Designing a minibinder against a short-chain dehydrogenase

A glutamate with two arginines nearby stands out at this site on a short-chain dehydrogenase, where much of the surrounding surface consists of alanine, proline, valine and glycine. The binder is a helical protein of 89 residues. Every structure and every effect on binding described here is a computer prediction, not a measurement.

Target sequence: MTGVLVAGSSGGIGGAVIDELARRGIPTLGVDRDTFDVTLPGGAEAAVAHATEILGGVTGVVHAIGMSGRRLGDGPVTECTDEAWAEVHRVNHESVFRLLRAAIPVLGSTGGGAVTVVGSALAHTLDDDFLTVAYASAKGALVPLVRSSAFVGRRFGVRVNLVSPGVVDTPMARRAVESPEVSEQLRHLQPVSGGAQAADSVAKVVCWTLSDEALDLSGAVIPADGGWTLR

Starting binder: SEKLRELIAEISKLFMKLLREVKEYAEEGDPEAIKEAAKKFKKEAEKILKEGFDSEEDKKFVELYMKVMYNGLLRAIEAELEELKRKKS

The two are predicted to dock like this:
């Protein structure tokens, strides 16, 4: 038996990925900070070891961990605090590095597989209501991280891709969903989805990148953002 | 192979056991016990490697996995030791 490890399983996108994998008949193991915190030293290795024991073999890994730094002071570059900068990078950027470092060899030991990392449209676009510089920088740094990891991963039979959503209807996007002004903006900013995206729509793209239908796809930066980056 | 799968599972169990011990010793404030966990891993890993392999390719995978887990344990150890120093200062 083999299966997929999902880090960030209690989040909106991570939970939707688990649901979609279940619909596809693919065994999964979800982890979050309460079980195996991949943002901490040794945490990614623990998550991978546990997944190997439970699933019998790991053929896919999803990184769906994300954290807003607004409460810590993330915002325009002239106002972003050192605390927000450091913590946003630790959670949104460094944890991806930690998970890739542990996951690629494990995937290789089961004959290959795929990793998909959840990015953000905010790495690639600007709007006056979305100026969180630490978040944008951390998510932007994932592009070279994923590309380099995909190149190395080829030696292990491992593909690595980045799926970048826009604003998705999840707890992280609560500000946008609850604000009439921002909600109206989202219909304009994300005109393909006509507002905040459904988490299951993003999850289907993530699951596709893990599948045998995507065998030539590695190192890709895939906008799945409801049209935001078209503007 | 069956043997490769068994060895990977043994290494995973060893890692999880020692990581739990590191966390317990950190709660007890025992930095010397924390430091000894890495030596325990190497000693037990050597026993696992003596079980033999079905192929040279399988041996390479087991050695790679051991290296990944050992380095992860070292990082967890270093983090716990730094936290203990911070609490004492």
């Amino acid at each position: 038996m083999t299966g997929v490890l999902v880090a960030g399983s209690s989040g909106g996108i991570g939970g939707a990925v688990i649901d979609e994998l279940a619909r596809r008949g693919i065994p999964t193991l979800g982890v979050d900070r309460d079980t195996f915190d991949v943002t901490l030293p040794g945490g990614a290795e623990a998550a991978v070891a546990h997944a190997t024991e439970i699933l019998g073999g790991v053929t896919g890994v999803v990184h769906a961990i994300g954290m807003s730094g607004r409460r810590l002071g993330d915002g325009p570059v002239t106002e972003c605090t050192d605390e927000a900068w450091a913590e946003v990078h630790r959670v949104n950027h460094e944890s991806v590095f930690r998970l890739l470092r542990a996951a690629i060899p494990v995937l290789g030991s089961t004959g290959g597989g795929a990793v998909t990392v959840v990015g953000s449209a905010l790495a690639h676009t600007l709007d006056d209501d979305f100026l969180t510089v630490a978040y944008a920088s951390a998510k932007g740094a994932l592009v070279p991280l994923v590309r380099s990891s995909a190149f190395v991963g080829r030696r292990f039979g491992v593909r690595v891709n980045l799926v970048s959503p826009g604003v998705v209807d999840t707890p992280m996007a609560r500000r946008a969903v609850e604000s009439p002004e921002v909600s109206e903006q989202l219909r304009h900013l994300q005109p393909v989805s006509g507002g905040a995206q459904a988490a299951d729509s993003v999850a289907k793209v993530v699951c596709w990148t893990l599948s045998d239908e995507a065998l030539d796809l590695s190192g890709a930066v895939i906008p799945a953002d409801g049209g935001w980056t078209l503007r | 192979s069956e043997k490769l799968r068994e060895l990977i599972a043994e290494i995973s169990k060893l890692f999880m056991k020692l990581l739990r011990e590191v966390k317990e010793y950190a709660e007890e404030g025992d930095p010397e016990a924390i430091k000894e966990a890495a030596k325990k891993f190497k000693k037990e890993a050597e026993k696992i490697l003596k079980e033999g392999f079905d192929s040279e390719e399988d041996k390479k995978f087991v050695e790679l996995y051991m290296k990944v887990m050992y380095n992860g344990l070292l990082r967890a150890i270093e983090a716990e030791l730094e936290e203990l120093k911070r609490k004492k200062s």

The glutamate is the target's E45, and the arginines are R98 and R101. The starting binder meets the site with helices 1 and 3. Helix 1 lies along the target's E45, A46, A49 and E53, while helix 3 runs from the target's S109 and F156, past P105, to P41. Each variant is made from the best design so far and compared with it. All replacements are in the binder.

1. With Y65→S, predicted binding is much weaker. Y65, on helix 3, rests against the target's V106, whereas the serine variant cannot be placed on the target with any confidence. A small polar side chain probably leaves bare a hydrophobic surface that the aromatic ring covers. Y65 stays.

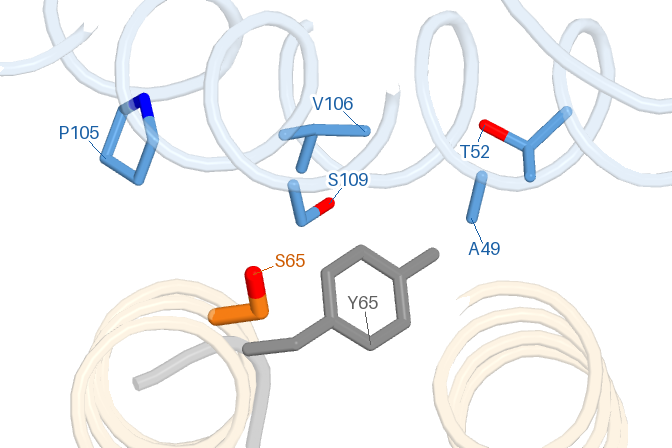
Y65→S near the target's A49, T52, P105, V106 and S109, with the old side chain in gray, the new one in orange and target residues in blue. Each close-up shows one of several predicted models, with close polar atoms joined by dashes; the text follows the consensus of the predictions, so the two can differ.

2. Combining M16→Y with A76→V greatly reduces predicted binding. M16, on helix 1, lies against the target's F36, A46 and A49. The tyrosine keeps A49 and hydrogen-bonds to T52, but leaves F36 and A46. On helix 3, V76 presses on the target's G42 and E45, where alanine only grazes P41 and G42. The binder also adopts a different pose, which suggests that one or both of the bulkier side chains fit the original arrangement poorly. Neither is kept.

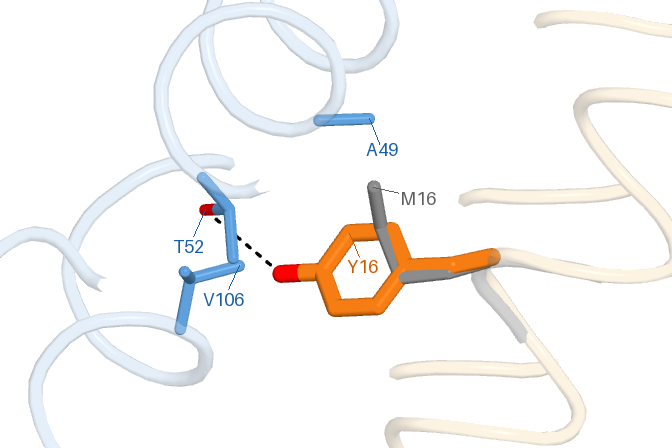
M16→Y near the target's A49, T52 and V106, with the old binder laid onto the new pose.

3. For F61→Y together with G72→S, predicted binding is far weaker. Both positions are on helix 3: F61 contacts the target's G108 and S109, and G72 just reaches G42 and E45. The variant has no reliable pose, so its contacts cannot be read. Each replacement adds a hydroxyl that could crowd the interface or be buried without a partner, but their effects cannot be separated. The pair is dropped.

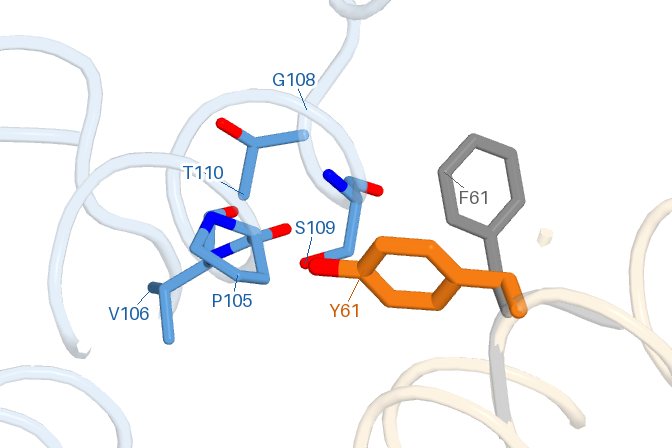
F61→Y near the target's P105, V106, G108, S109 and T110, with the variant laid onto the earlier design's pose.

4. The pair F15→Y and R75→P gives weaker predicted binding. Y15, on helix 1, keeps the phenylalanine's contacts with the target's E45 and A46 and adds a hydrogen bond to the backbone of G42. R75, on helix 3, forms a salt bridge with the target's E45, though it also lies near the like charges of R98 and R101; proline only brushes P41. The binder's S12 gains T52, but V68 loses P105 and A79 loses P41. Proline may distort helix 3, although this variant does not isolate it. The starting design remains the best so far.

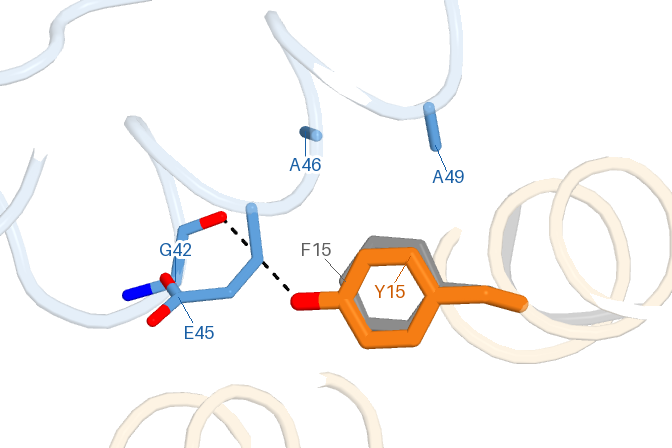
F15→Y near the target's G42, E45, A46 and A49.

5. After I8→F and L64→Y, predicted binding is essentially unchanged. On helix 1, F8 reaches the target's S109, where isoleucine merely skims T52. On helix 3, Y64 covers the target's P105 and F156 just as leucine does. The rings seem to be accommodated without adding anything useful, and neither is carried forward.

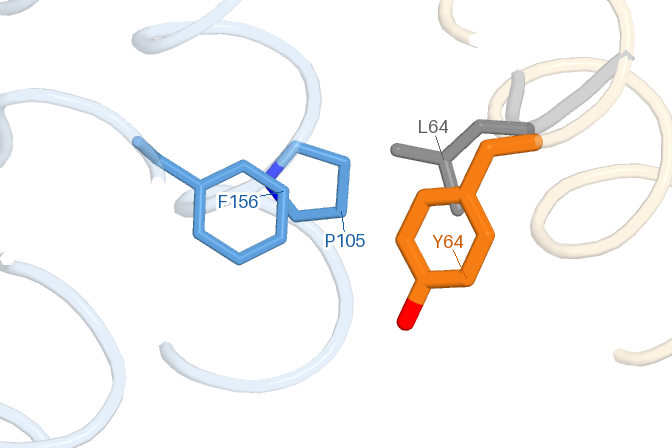
L64→Y near the target's P105 and F156.

6. With V68→I and A76→L, both on helix 3, predicted binding is improved. V68 contacts the target's A102 and P105, while I68 contacts A102. L76 settles against the target's G42, which alanine hardly reaches. Helix 1 adjusts too: S12 gains T52, F15 gains A49, and M16 trades A46 for H50. Meanwhile L64 loses P105 and R75 stops leaning on R101. Slightly longer hydrophobic side chains may seat the binder better, but with such mixed changes neither replacement can take the credit. Both are kept, making this the best design so far.

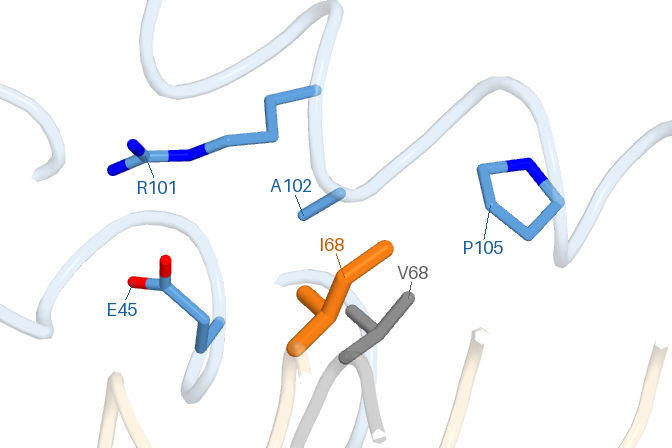
V68→I near the target's E45, R101, A102 and P105.

7. Adding A9→I and L19→Y, both on helix 1, makes predicted binding stronger. A9 and L19 make only marginal contact with the target. I9 now lies against the target's G56, and Y19 against F36 and A46. The binder's M16 regains A46 and A79 regains P41, while contacts from M16 to E53, R75 to P41 and L76 to G42 disappear. The larger side chains plausibly extend the buried surface toward both ends of the helix, with the tyrosine ring well suited to the aromatic F36. The two go forward together.

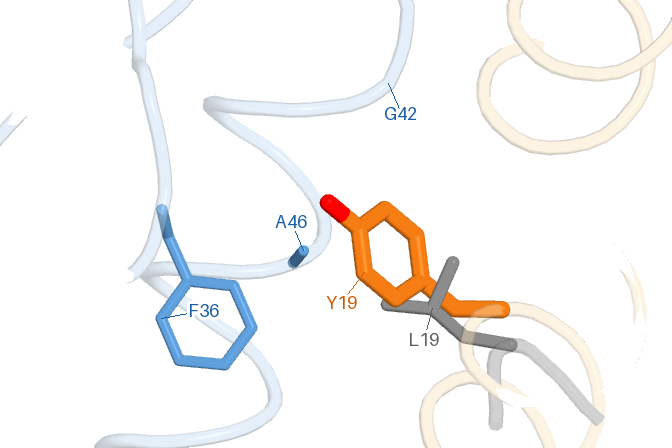
L19→Y near the target's F36, G42 and A46.

8. F15→Q alone reduces predicted binding. The phenylalanine spans the target's E45, A46 and A49, whereas glutamine retains only A49, and the binder's L4 also comes away from S109. A broad nonpolar face appears to cover this alanine-rich stretch better than a flexible amide does. F15 is retained.

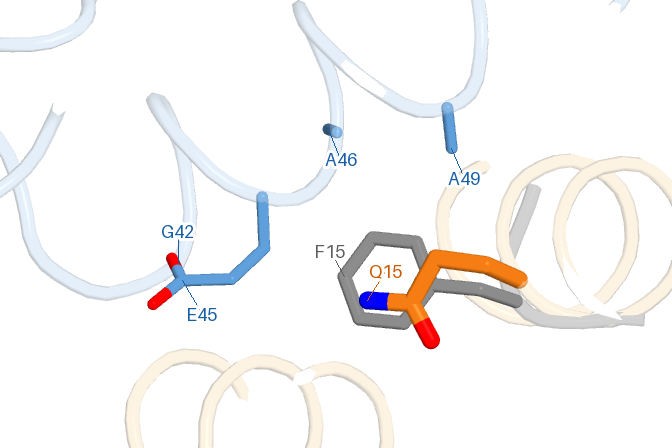
F15→Q near the target's G42, E45, A46 and A49.

9. When S12→T is paired with G72→H, predicted binding is much weaker. T12, on helix 1, adds the target's E53 to the serine's contacts with A49 and T52. H72 presses against the target's E45 and A102, where glycine has almost no contact. The pose shifts: the binder's R75 returns to R101, but L4 and I8 lose S109, and F15 loses A46. Added bulk at either position may wedge the surfaces apart, so that local gains cost packing elsewhere. Both are discarded.

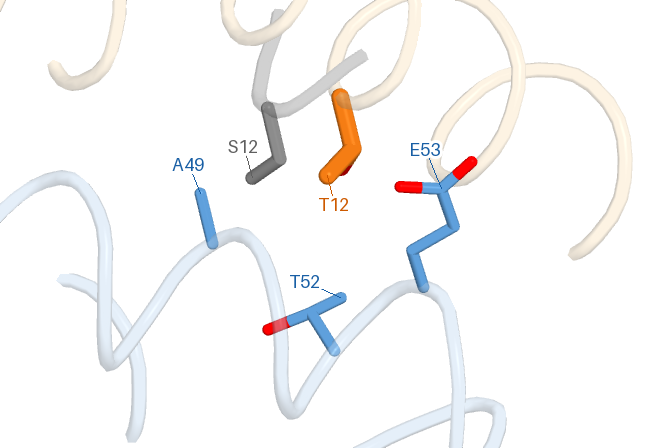
S12→T near the target's A49, T52 and E53.

10. With S12→N and Y65→K, predicted binding is again greatly reduced. The earlier contacts, S12 with the target's A49 and T52 and Y65 with V106, give way to a complex with no dependable pose. Lysine would bring a charge to a hydrophobic spot, and the result agrees with the loss of the ring in variant 1, though asparagine may contribute as well. The best design so far stands.

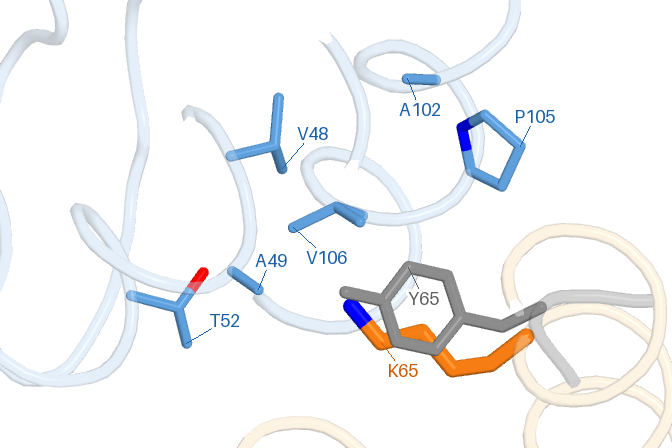
Y65→K near the target's V48, A49, T52, A102, P105 and V106.

11. The single replacement F61→I improves predicted binding. In the best design so far, F61 touches the target's P105, G108, S109 and F156. Isoleucine keeps P105 and F156, and further along helix 3, Y65 gains P105 and I68 gains R101. The more compact hydrophobic side chain probably lets the helix settle closer, even though it touches less of the target itself. I61 is carried forward.

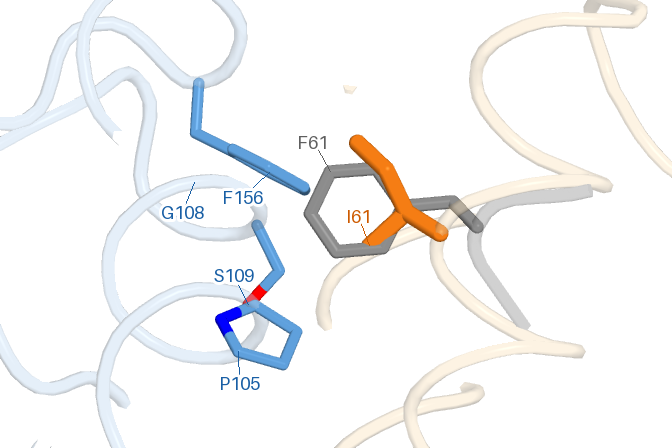
F61→I near the target's P105, G108, S109 and F156.

12. Y19→K with I61→A makes predicted binding far weaker. K19 keeps the target's A46 but lets go of F36, and A61 has no lasting contact where isoleucine meets P105 and F156. The binder's L4 also loses S109, M16 loses A46 and Y65 loses P105. Removing nonpolar cover from both of the target's phenylalanines is a likely cause, though each replacement's share is unknown. Y19 and I61 stay.

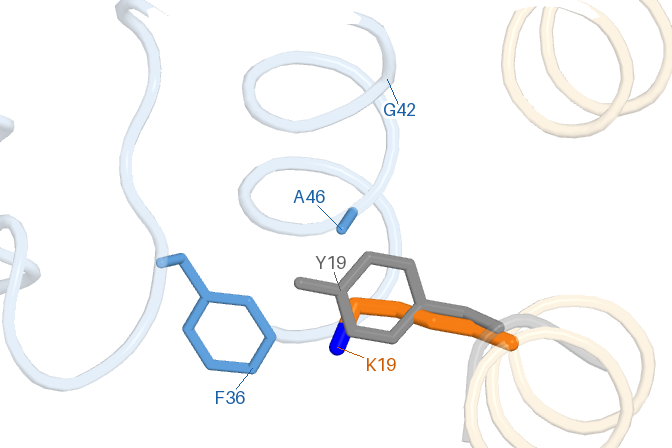
Y19→K near the target's F36, G42 and A46.

13. R75→K and A79→S leave predicted binding about the same. Lysine gives up the salt bridge with the target's E45 and only grazes P41, while S79 contacts P41 as alanine does. K75 also escapes the target's R98 and R101, so lost attraction and relieved repulsion may cancel. This suggests that losing the salt bridge is not enough to explain variant 4. Neither replacement is adopted.

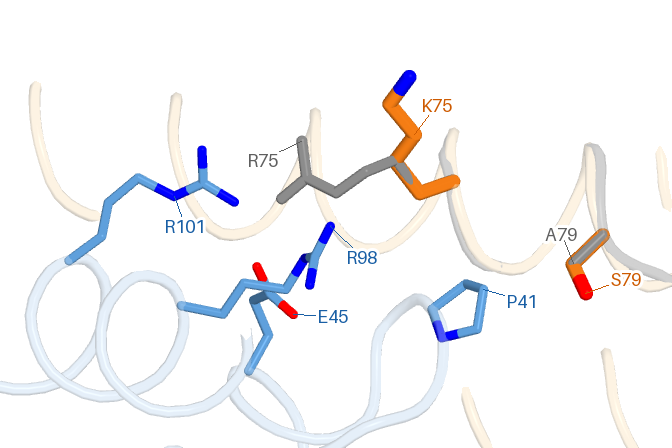
R75→K and A79→S near the target's P41, E45, R98 and R101.

14. With S1→T, predicted binding shows no real change. At the binder's N-terminus, either residue only skims the target's S109, so the extra methyl group seems to have little to act on. S1 stays.

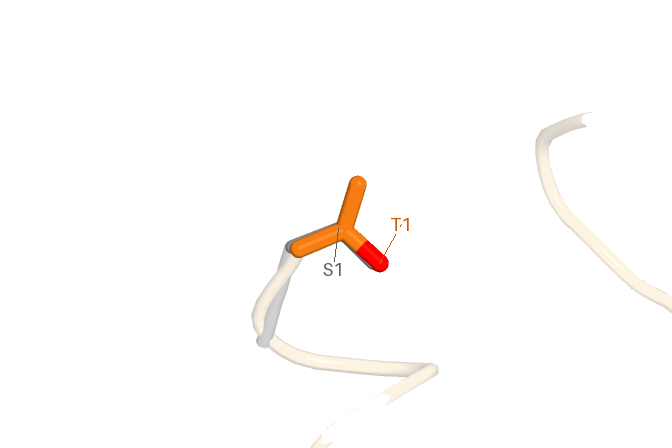
S1→T, with no target residue close enough to be drawn.

15. For I8→A with K43→E, predicted binding is practically unchanged. I8 by now rests on the target's S109, which alanine scarcely reaches, and the binder's I61 swaps P105 for S109. Position 43, on helix 2, makes no sustained contact with the target with either charge. Together with variant 5, this suggests that position 8 tolerates a range of sizes. Neither replacement is kept.

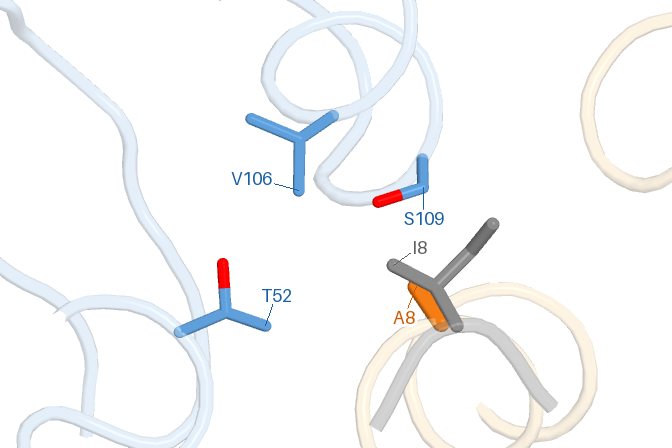
I8→A near the target's T52, V106 and S109.

The best design overall is variant 11, which carries A9→I, L19→Y, F61→I, V68→I and A76→L. Its predicted binding is much stronger than that of the starting design, and its interface is modelled with confidence.

Final binder: SEKLRELIIEISKLFMKLYREVKEYAEEGDPEAIKEAAKKFKKEAEKILKEGFDSEEDKKIVELYMKIMYNGLLRLIEAELEELKRKKS

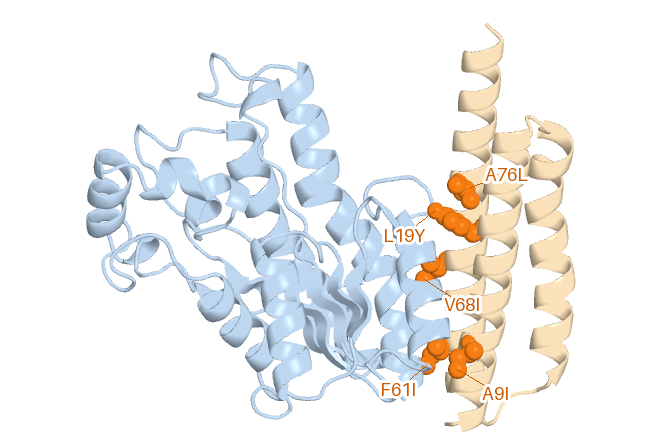
The whole final complex, with the target in pale blue, the binder in pale orange and the side chains that differ from the start as orange spheres.

The predictions favor a largely hydrophobic face on two helices, sized to fit a surface of small residues. On binder helix 1, they favor F15 over the target's E45, A46 and A49, with M16 and Y19 covering F36 and A46, and I9 reaching G56. On helix 3, they favor a medium-sized aliphatic residue at 61 against the target's P105 and F156, a tyrosine at 65 over P105 and V106, and isoleucine at 68 against R101, A102 and P105. The evidence is clearest for positions 15, 61 and 65, which were each changed alone; I9, Y19, I68 and L76 are supported only in pairs.

The predictions disfavor trading the rings at binder positions 15, 19 and 65 for non-aromatic polar or charged side chains. Paired variants also caution against enlarging S12 or G72, putting tyrosine at 16, putting tyrosine or alanine at 61, and placing proline in helix 3. Positions 1, 8, 43, 64 and 79 appear tolerant of the replacements tried, and the salt bridge from R75 to the target's E45 seems to matter less to predicted binding than well-fitted nonpolar packing.